# Nanobody substitutions against a Bacillaceae calcium-binding protein

The target is a calcium-binding protein from Bacillaceae: MLNITKDLTDEFDIGRNWISIIQESVTFPFKAEVGDWQEWGSPVQEGDQVKVHRIDDFYDNLYGLIVNTRLGRKKYHLPLVDLEPIDLSKEQAAVIDDYKVWFSNR

The starting nanobody, numbered sequentially like the target, is: EVQLVESGGGLVQPGGSLRLSCAASGGTIGNAFIGWFRQAPGKEREFVAAINRLFGYIAYADSVKGRFTISADNSKNTAYLQMNSLKPEDTAVYYCAKRLSRGSADWGQGTLVTVSS

Structure prediction before any mutation:
Amino acid sequence: MLNITKDLTDEFDIGRNWISIIQESVTFPFKAEVGDWQEWGSPVQEGDQVKVHRIDDFYDNLYGLIVNTRLGRKKYHLPLVDLEPIDLSKEQAAVIDDYKVWFSNR
Amino acid sequence: EVQLVESGGGLVQPGGSLRLSCAASGGTIGNAFIGWFRQAPGKEREFVAAINRLFGYIAYADSVKGRFTISADNSKNTAYLQMNSLKPEDTAVYYCAKRLSRGSADWGQGTLVTVSS
Repeated sequence: MLNITKDLTDEFDIGRNWISIIQESVTFPFKAEVGDWQEWGSPVQEGDQVKVHRIDDFYDNLYGLIVNTRLGRKKYHLPLVDLEPIDLSKEQAAVIDDYKVWFSNR
Repeated sequence: EVQLVESGGGLVQPGGSLRLSCAASGGTIGNAFIGWFRQAPGKEREFVAAINRLFGYIAYADSVKGRFTISADNSKNTAYLQMNSLKPEDTAVYYCAKRLSRGSADWGQGTLVTVSS
């Protein structure tokens, strides 16, 4: 059953549509906890709380959607899929979760 | 399936400089994370520097901050590590790596850097 994105046959087109959906549905800034992000030399660690300020206007096939965050005074770009929202409404958090499910099964 | 070949290693006196190159073939470095690591005799391989230009991501080990600079030139399909103010403790085999997935990377064969009087 592939009908949920039948008008979009390209992963990149679908990923870019997620940018619009999230920008329209989710309140920025919001707080999130860093999940299992493990990248070379990253000062951001699992369990850190970040403030998510905006989403970048592109989609990467390895990391998905990228968000601009702050940990204290420092700025970091992190994959949205590695963040767990803390202070979003149940409805807004569900939009993020739906994106993550799509990305995991893409 | 990308082949990474490091070059630019050699013998240099303390305080000297070297520039390492990591040339990719059989594929592109593209938007991937590129990293430099090193392994000194009798020690575990350690992180040196990483770059991803799409993320605006640059990171360095504390031991090399201010002395080493990582860069990448996608038109030449090559990443670089500029090493200045070299110290004997920088002596190691230097490896570059390209992230393939969230848990794997391609590795080069390494280039030896020796910093000695």

All structures and binding effects here are predictions rather than measurements, and they may be mistaken.

## F33→Q

F33→Q, in the binder's CDR1, is computed to be about neutral. Phenylalanine lies against target E39, W40 and Y63. Glutamine gives up Y63 but hydrogen-bonds to the W40 backbone, while binder Y57 loses its own bond to that backbone. The gains and losses may simply cancel, and the starting design remains the running best.

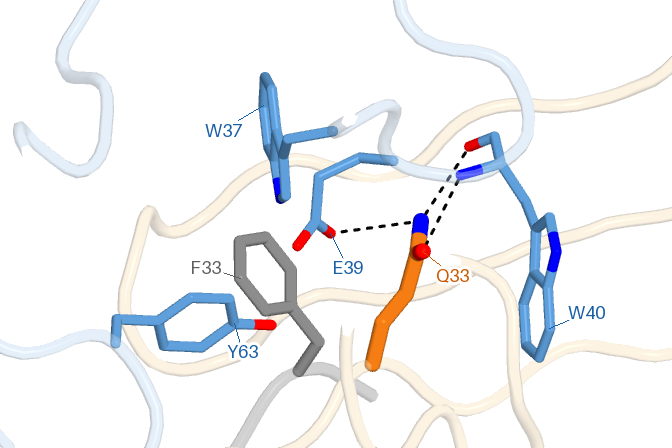
F33→Q near target E39, W40 and Y63, with the old side chain gray, the new one orange and target residues blue. The close-ups each come from a single predicted structure, whose polar contacts are dashed; the description keeps to bonds found in a majority of the models.

## F33→L

By the score, F33→L is also level with the start. The smaller hydrophobic side chain keeps target E39 and W40, and binder L54 takes over the contact with Y63. An aromatic ring seems dispensable in this setting, but F33 stays.

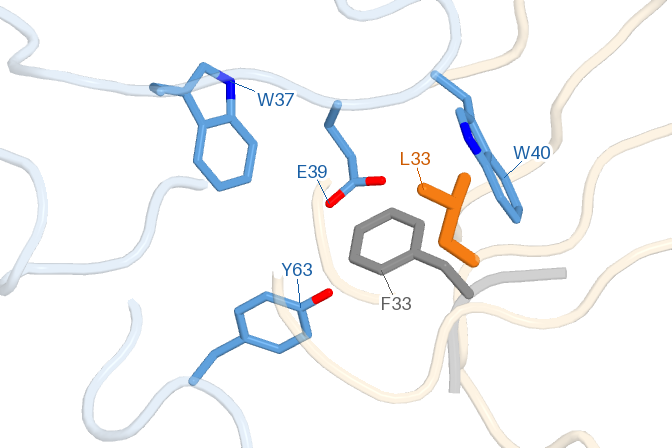
F33→L beside target E39, W40 and Y63.

## A59→V

In CDR2, A59→V underperforms in silico. Alanine rests against target G41, whereas the valine variant has no reliably modelled binding position. Glycine lets a partner come very close to the backbone, so a branched side chain may not fit. Alanine is retained.

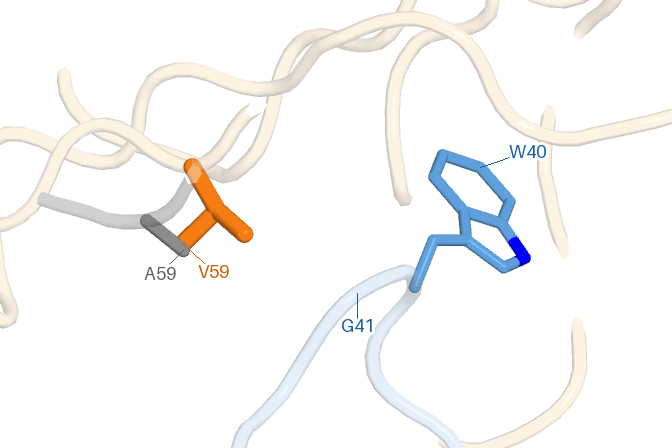
A59→V next to target W40 and G41.

## R99→G

The CDR3 substitution R99→G is computed to be unfavorable and is dropped. Arginine forms a salt bridge with target E39 and leans on W40. Glycine can do neither, and the complex is no longer predicted with confidence. Lost charge pairing, lost bulk or a looser loop could each contribute.

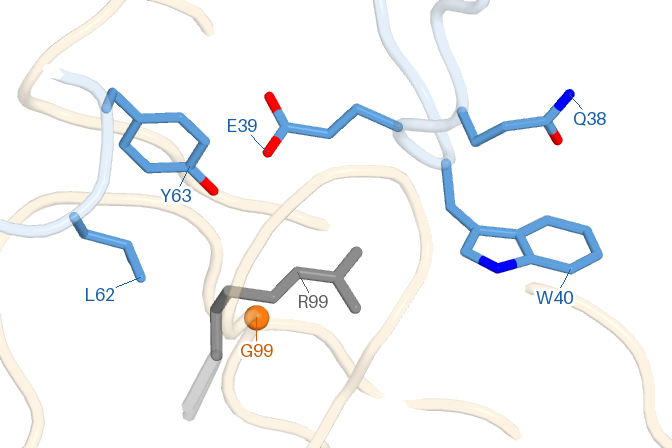
R99→G with target E39, W40 and their neighbors.

## A105→F

A105→F, also in CDR3, is superior by the score and becomes the running best. Alanine sits against target W40, yet the larger ring only grazes it, so the local contact does not explain the gain.

The benefit may come from shifts elsewhere. Binder N52 gains a hydrogen bond to target E39, and binder L54 reaches Y63 and I66, although binder F33, F47 and A50 lose contact with Y63, G41 and W40, respectively.

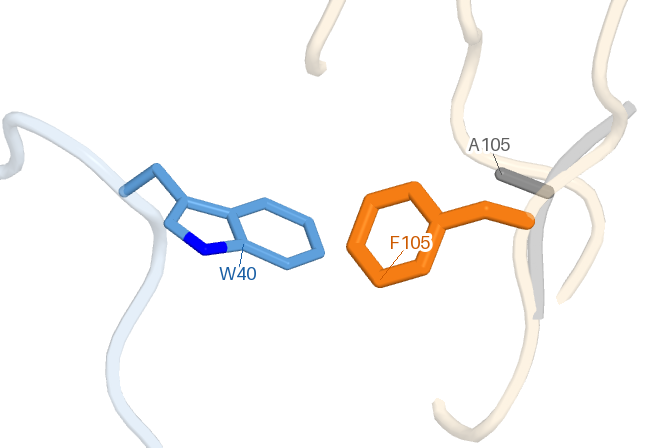
A105→F beside target W40.

## F55→L

F55→L, in CDR2, outperforms the running best in silico by a wide margin. Phenylalanine here spreads across target W37, Y63, H77, L78 and P79. Leucine settles on a more compact, largely hydrophobic patch of Y63, I66 and P79. Binder N52 also gains a hydrogen bond to Y63, and the backbone of binder R102 gains one to W37.

A smaller, more flexible side chain plausibly lets the surrounding loops seat better. L55 is carried forward with F105.

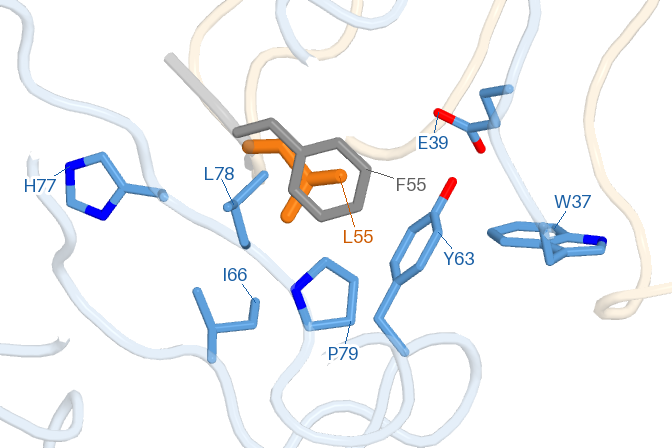
F55→L among target W37, Y63, I66, H77, L78 and P79.

## F33→Q with L55 and F105

In this background, F33→Q is inferior by the score. Glutamine again bonds to the backbone of target W40, but it gives up the nonpolar contact that phenylalanine makes with that residue. Binder R99 and R102 also lose interactions with target W37. A substitution tolerated at the start may suit the shifted interface less well, and F33 is kept.

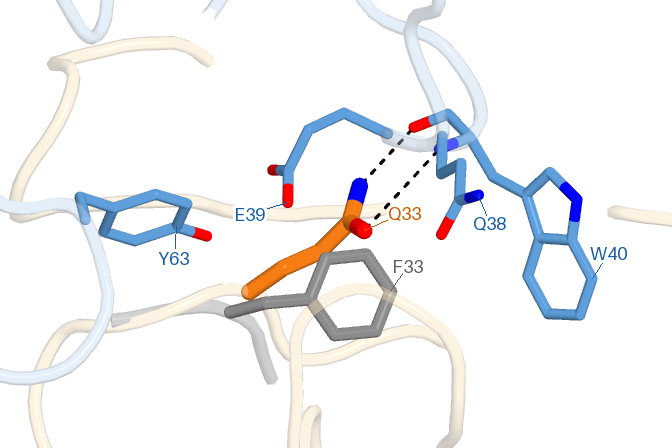
F33→Q near target Q38, E39, W40 and Y63.

## S101→T

S101→T makes little difference in silico, leaving the running best unchanged. Serine and threonine both just brush target L62, so the extra methyl group on this CDR3 residue appears to have little to grip.

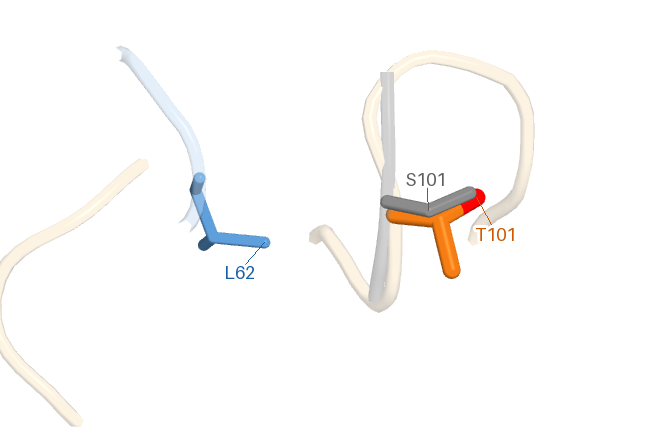
S101→T next to target L62.

## L55→N

L55→N is computed to be strongly unfavorable. Leucine covers target Y63, I66 and P79, while the asparagine variant yields no trustworthy model of the complex. The two side chains are similar in size, which suggests that a short polar amide is a poor match for this patch. L55 stays.

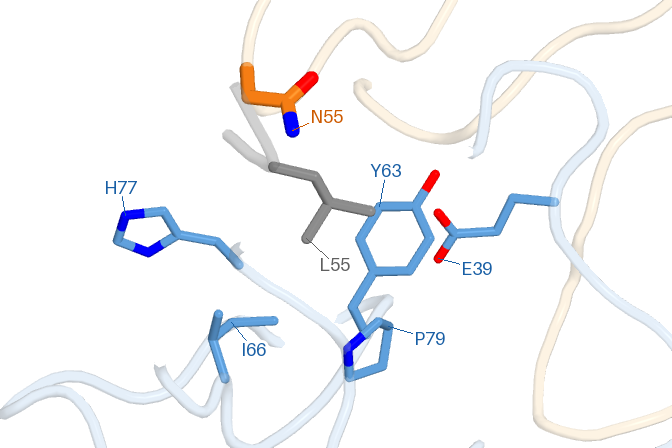
L55→N facing target Y63, I66 and P79.

## N52→W

The CDR2 variant N52→W is far inferior by the score and is discarded. Asparagine hydrogen-bonds to target E39 and Y63, and with tryptophan the binder cannot be placed confidently. The bulky ring probably disrupts those bonds and crowds a site suited to a small polar group.

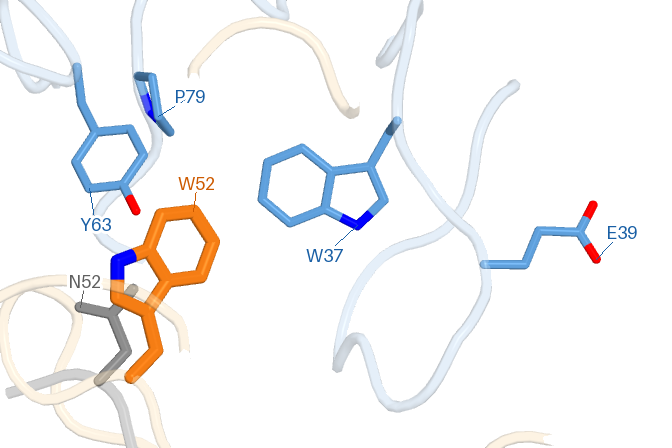
N52→W near target W37, E39, Y63 and P79.

## L55→R

L55→R is computed to be roughly neutral, despite very different chemistry. Arginine keeps leucine's contact with target P79 but leaves Y63 and I66. In exchange, it forms a salt bridge with E39 and hydrogen bonds to Q38, S42 and the H77 backbone.

Unlike asparagine, arginine has a long nonpolar stem and can carry its polar tip to partners beyond the patch, which may explain why it is tolerated. The running best keeps leucine.

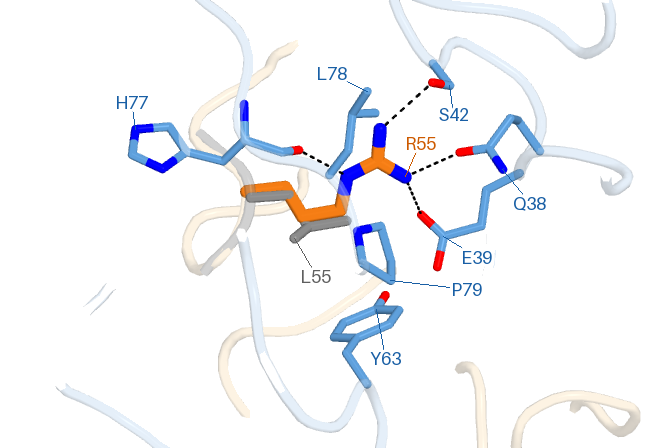
L55→R among target Q38, E39, S42, Y63, H77 and P79.

## A32→G/G56→R

Together, A32→G/G56→R outperform the running best in silico, and both are carried forward. In CDR1, removing alanine's methyl group leaves only a slight touch on target Y63. In CDR2, arginine lies against target H77, where glycine made no lasting contact. Binder L55 also reaches target L78, and binder F105 reaches W37.

Wider coverage around H77 and L78 could help, as could extra room near Y63. Neither substitution is tested alone, so the credit belongs to the pair.

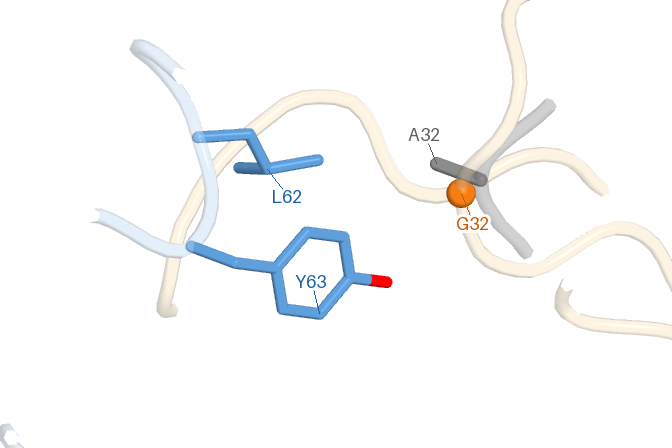
A32→G beside target L62 and Y63.

## F33→Q with G32 and R56

On the updated running best, F33→Q underperforms in silico and is set aside. Phenylalanine contacts target E39 and W40, and its backbone now hydrogen-bonds to Y63. Glutamine keeps the first two contacts and adds a bond to E39, but the link to Y63 disappears. Binder L54 also slips off target F58 and I66. The new polar bond apparently does not make up for these losses.

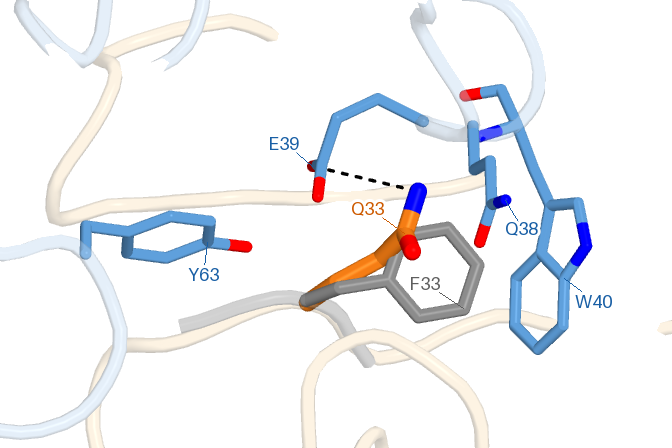
F33→Q near target E39, W40 and Y63.

## F33→Q/F105→A

The combination F33→Q/F105→A is computed to be unfavorable. Binder Q33 hydrogen-bonds to target E39 and the W40 backbone but again lacks the bond to Y63. Alanine at 105 still meets target W40, though it falls short of W37, which phenylalanine reaches.

Restoring the original alanine therefore does not rescue glutamine. Since F33→Q is unfavorable alone, the share due to F105→A is unclear. Both phenylalanines stay.

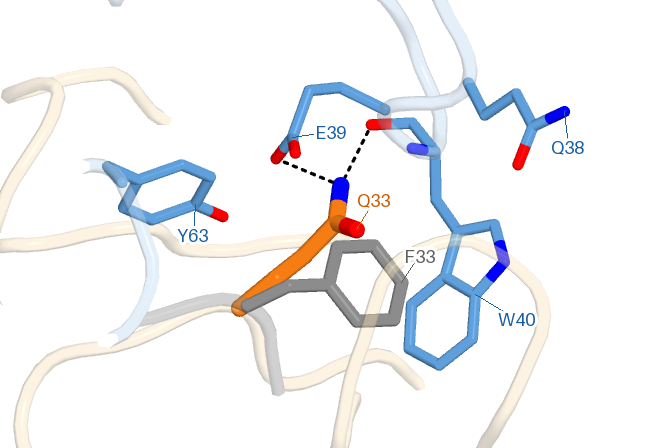
F33→Q, from the paired substitution, beside target E39, W40 and Y63.

## S101→I

By the score, S101→I is about even with the running best. Serine skims target L62, and isoleucine makes no persistent target contact at all. A larger hydrophobic group seems to find no surface to bury here, so it is not adopted.

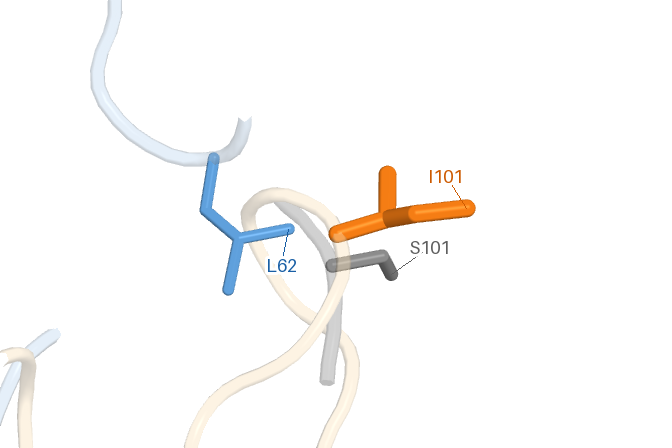
S101→I near target L62.

## S101→Q

S101→Q likewise performs much the same in silico, and serine remains. Glutamine only grazes target L62, as serine does, while binder R99 and F105 lose contact with target W37. With threonine, isoleucine and glutamine all tolerated, position 101 appears peripheral.

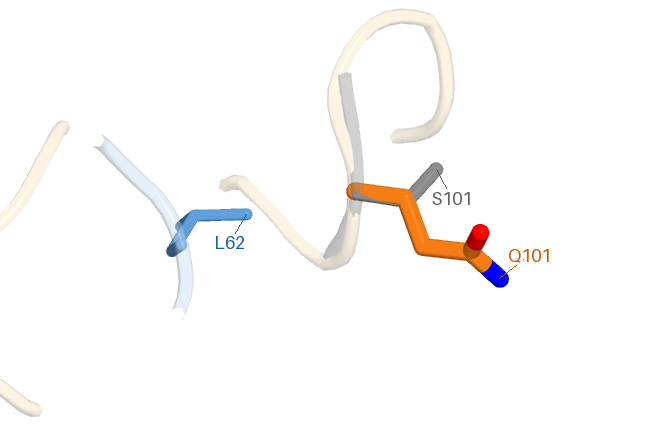
S101→Q near target L62.

## L54→I

In CDR2, L54→I is computed to have little net effect. Leucine contacts target F58, D60, Y63 and I66, and isoleucine keeps all but F58. Either branched hydrophobic side chain seems able to cover this surface. The running best keeps L54.

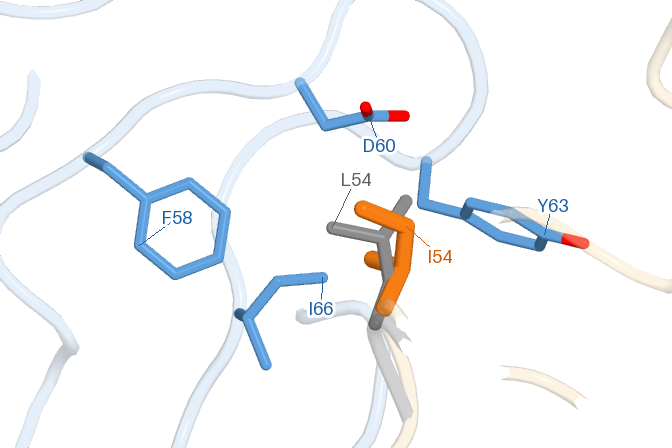
L54→I against target F58, D60, Y63 and I66.

## The resulting design

The overall best design carries A32→G/F55→L/G56→R/A105→F. It is far superior to the start by the score, and its interface is predicted with confidence.

Its sequence is: EVQLVESGGGLVQPGGSLRLSCAASGGTIGNGFIGWFRQAPGKEREFVAAINRLLRYIAYADSVKGRFTISADNSKNTAYLQMNSLKPEDTAVYYCAKRLSRGSFDWGQGTLVTVSS

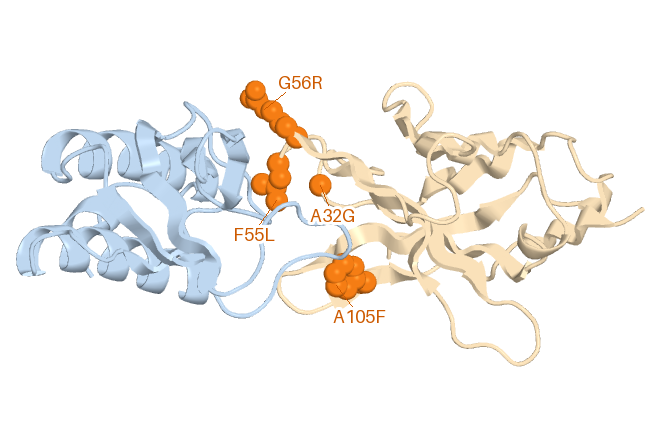
The final complex, with the target pale blue, the binder pale orange and the side chains that differ from the start as orange spheres.

## What this target wants from a binder

The predictions favor aromatic side chains around target W40, supplied by binder F33, framework residues F37 and F47, and F105, which also reaches target W37. Beside this cluster, target E39 calls for charged and polar partners: a salt bridge from binder R99 and hydrogen bonds from binder Y57 and N52, the latter also bonding to target Y63. Binder R102 forms a further salt bridge with target D82.

On the patch formed by target Y63, I66, L78 and P79, the models favor branched hydrophobic residues in CDR2. Leucine or isoleucine serves at binder position 54. At 55, leucine is much preferred to phenylalanine, and arginine is a comparable alternative through different contacts. Binder R56, against target H77, is favored together with G32. Position 59 appears to need a small side chain opposite target G41, while 101 accepts varied chemistry without gain.

The predictions argue most strongly against asparagine at binder position 55 and tryptophan at 52. They also disfavor valine at 59, glycine at 99 and, once L55 and F105 are in place, glutamine at 33.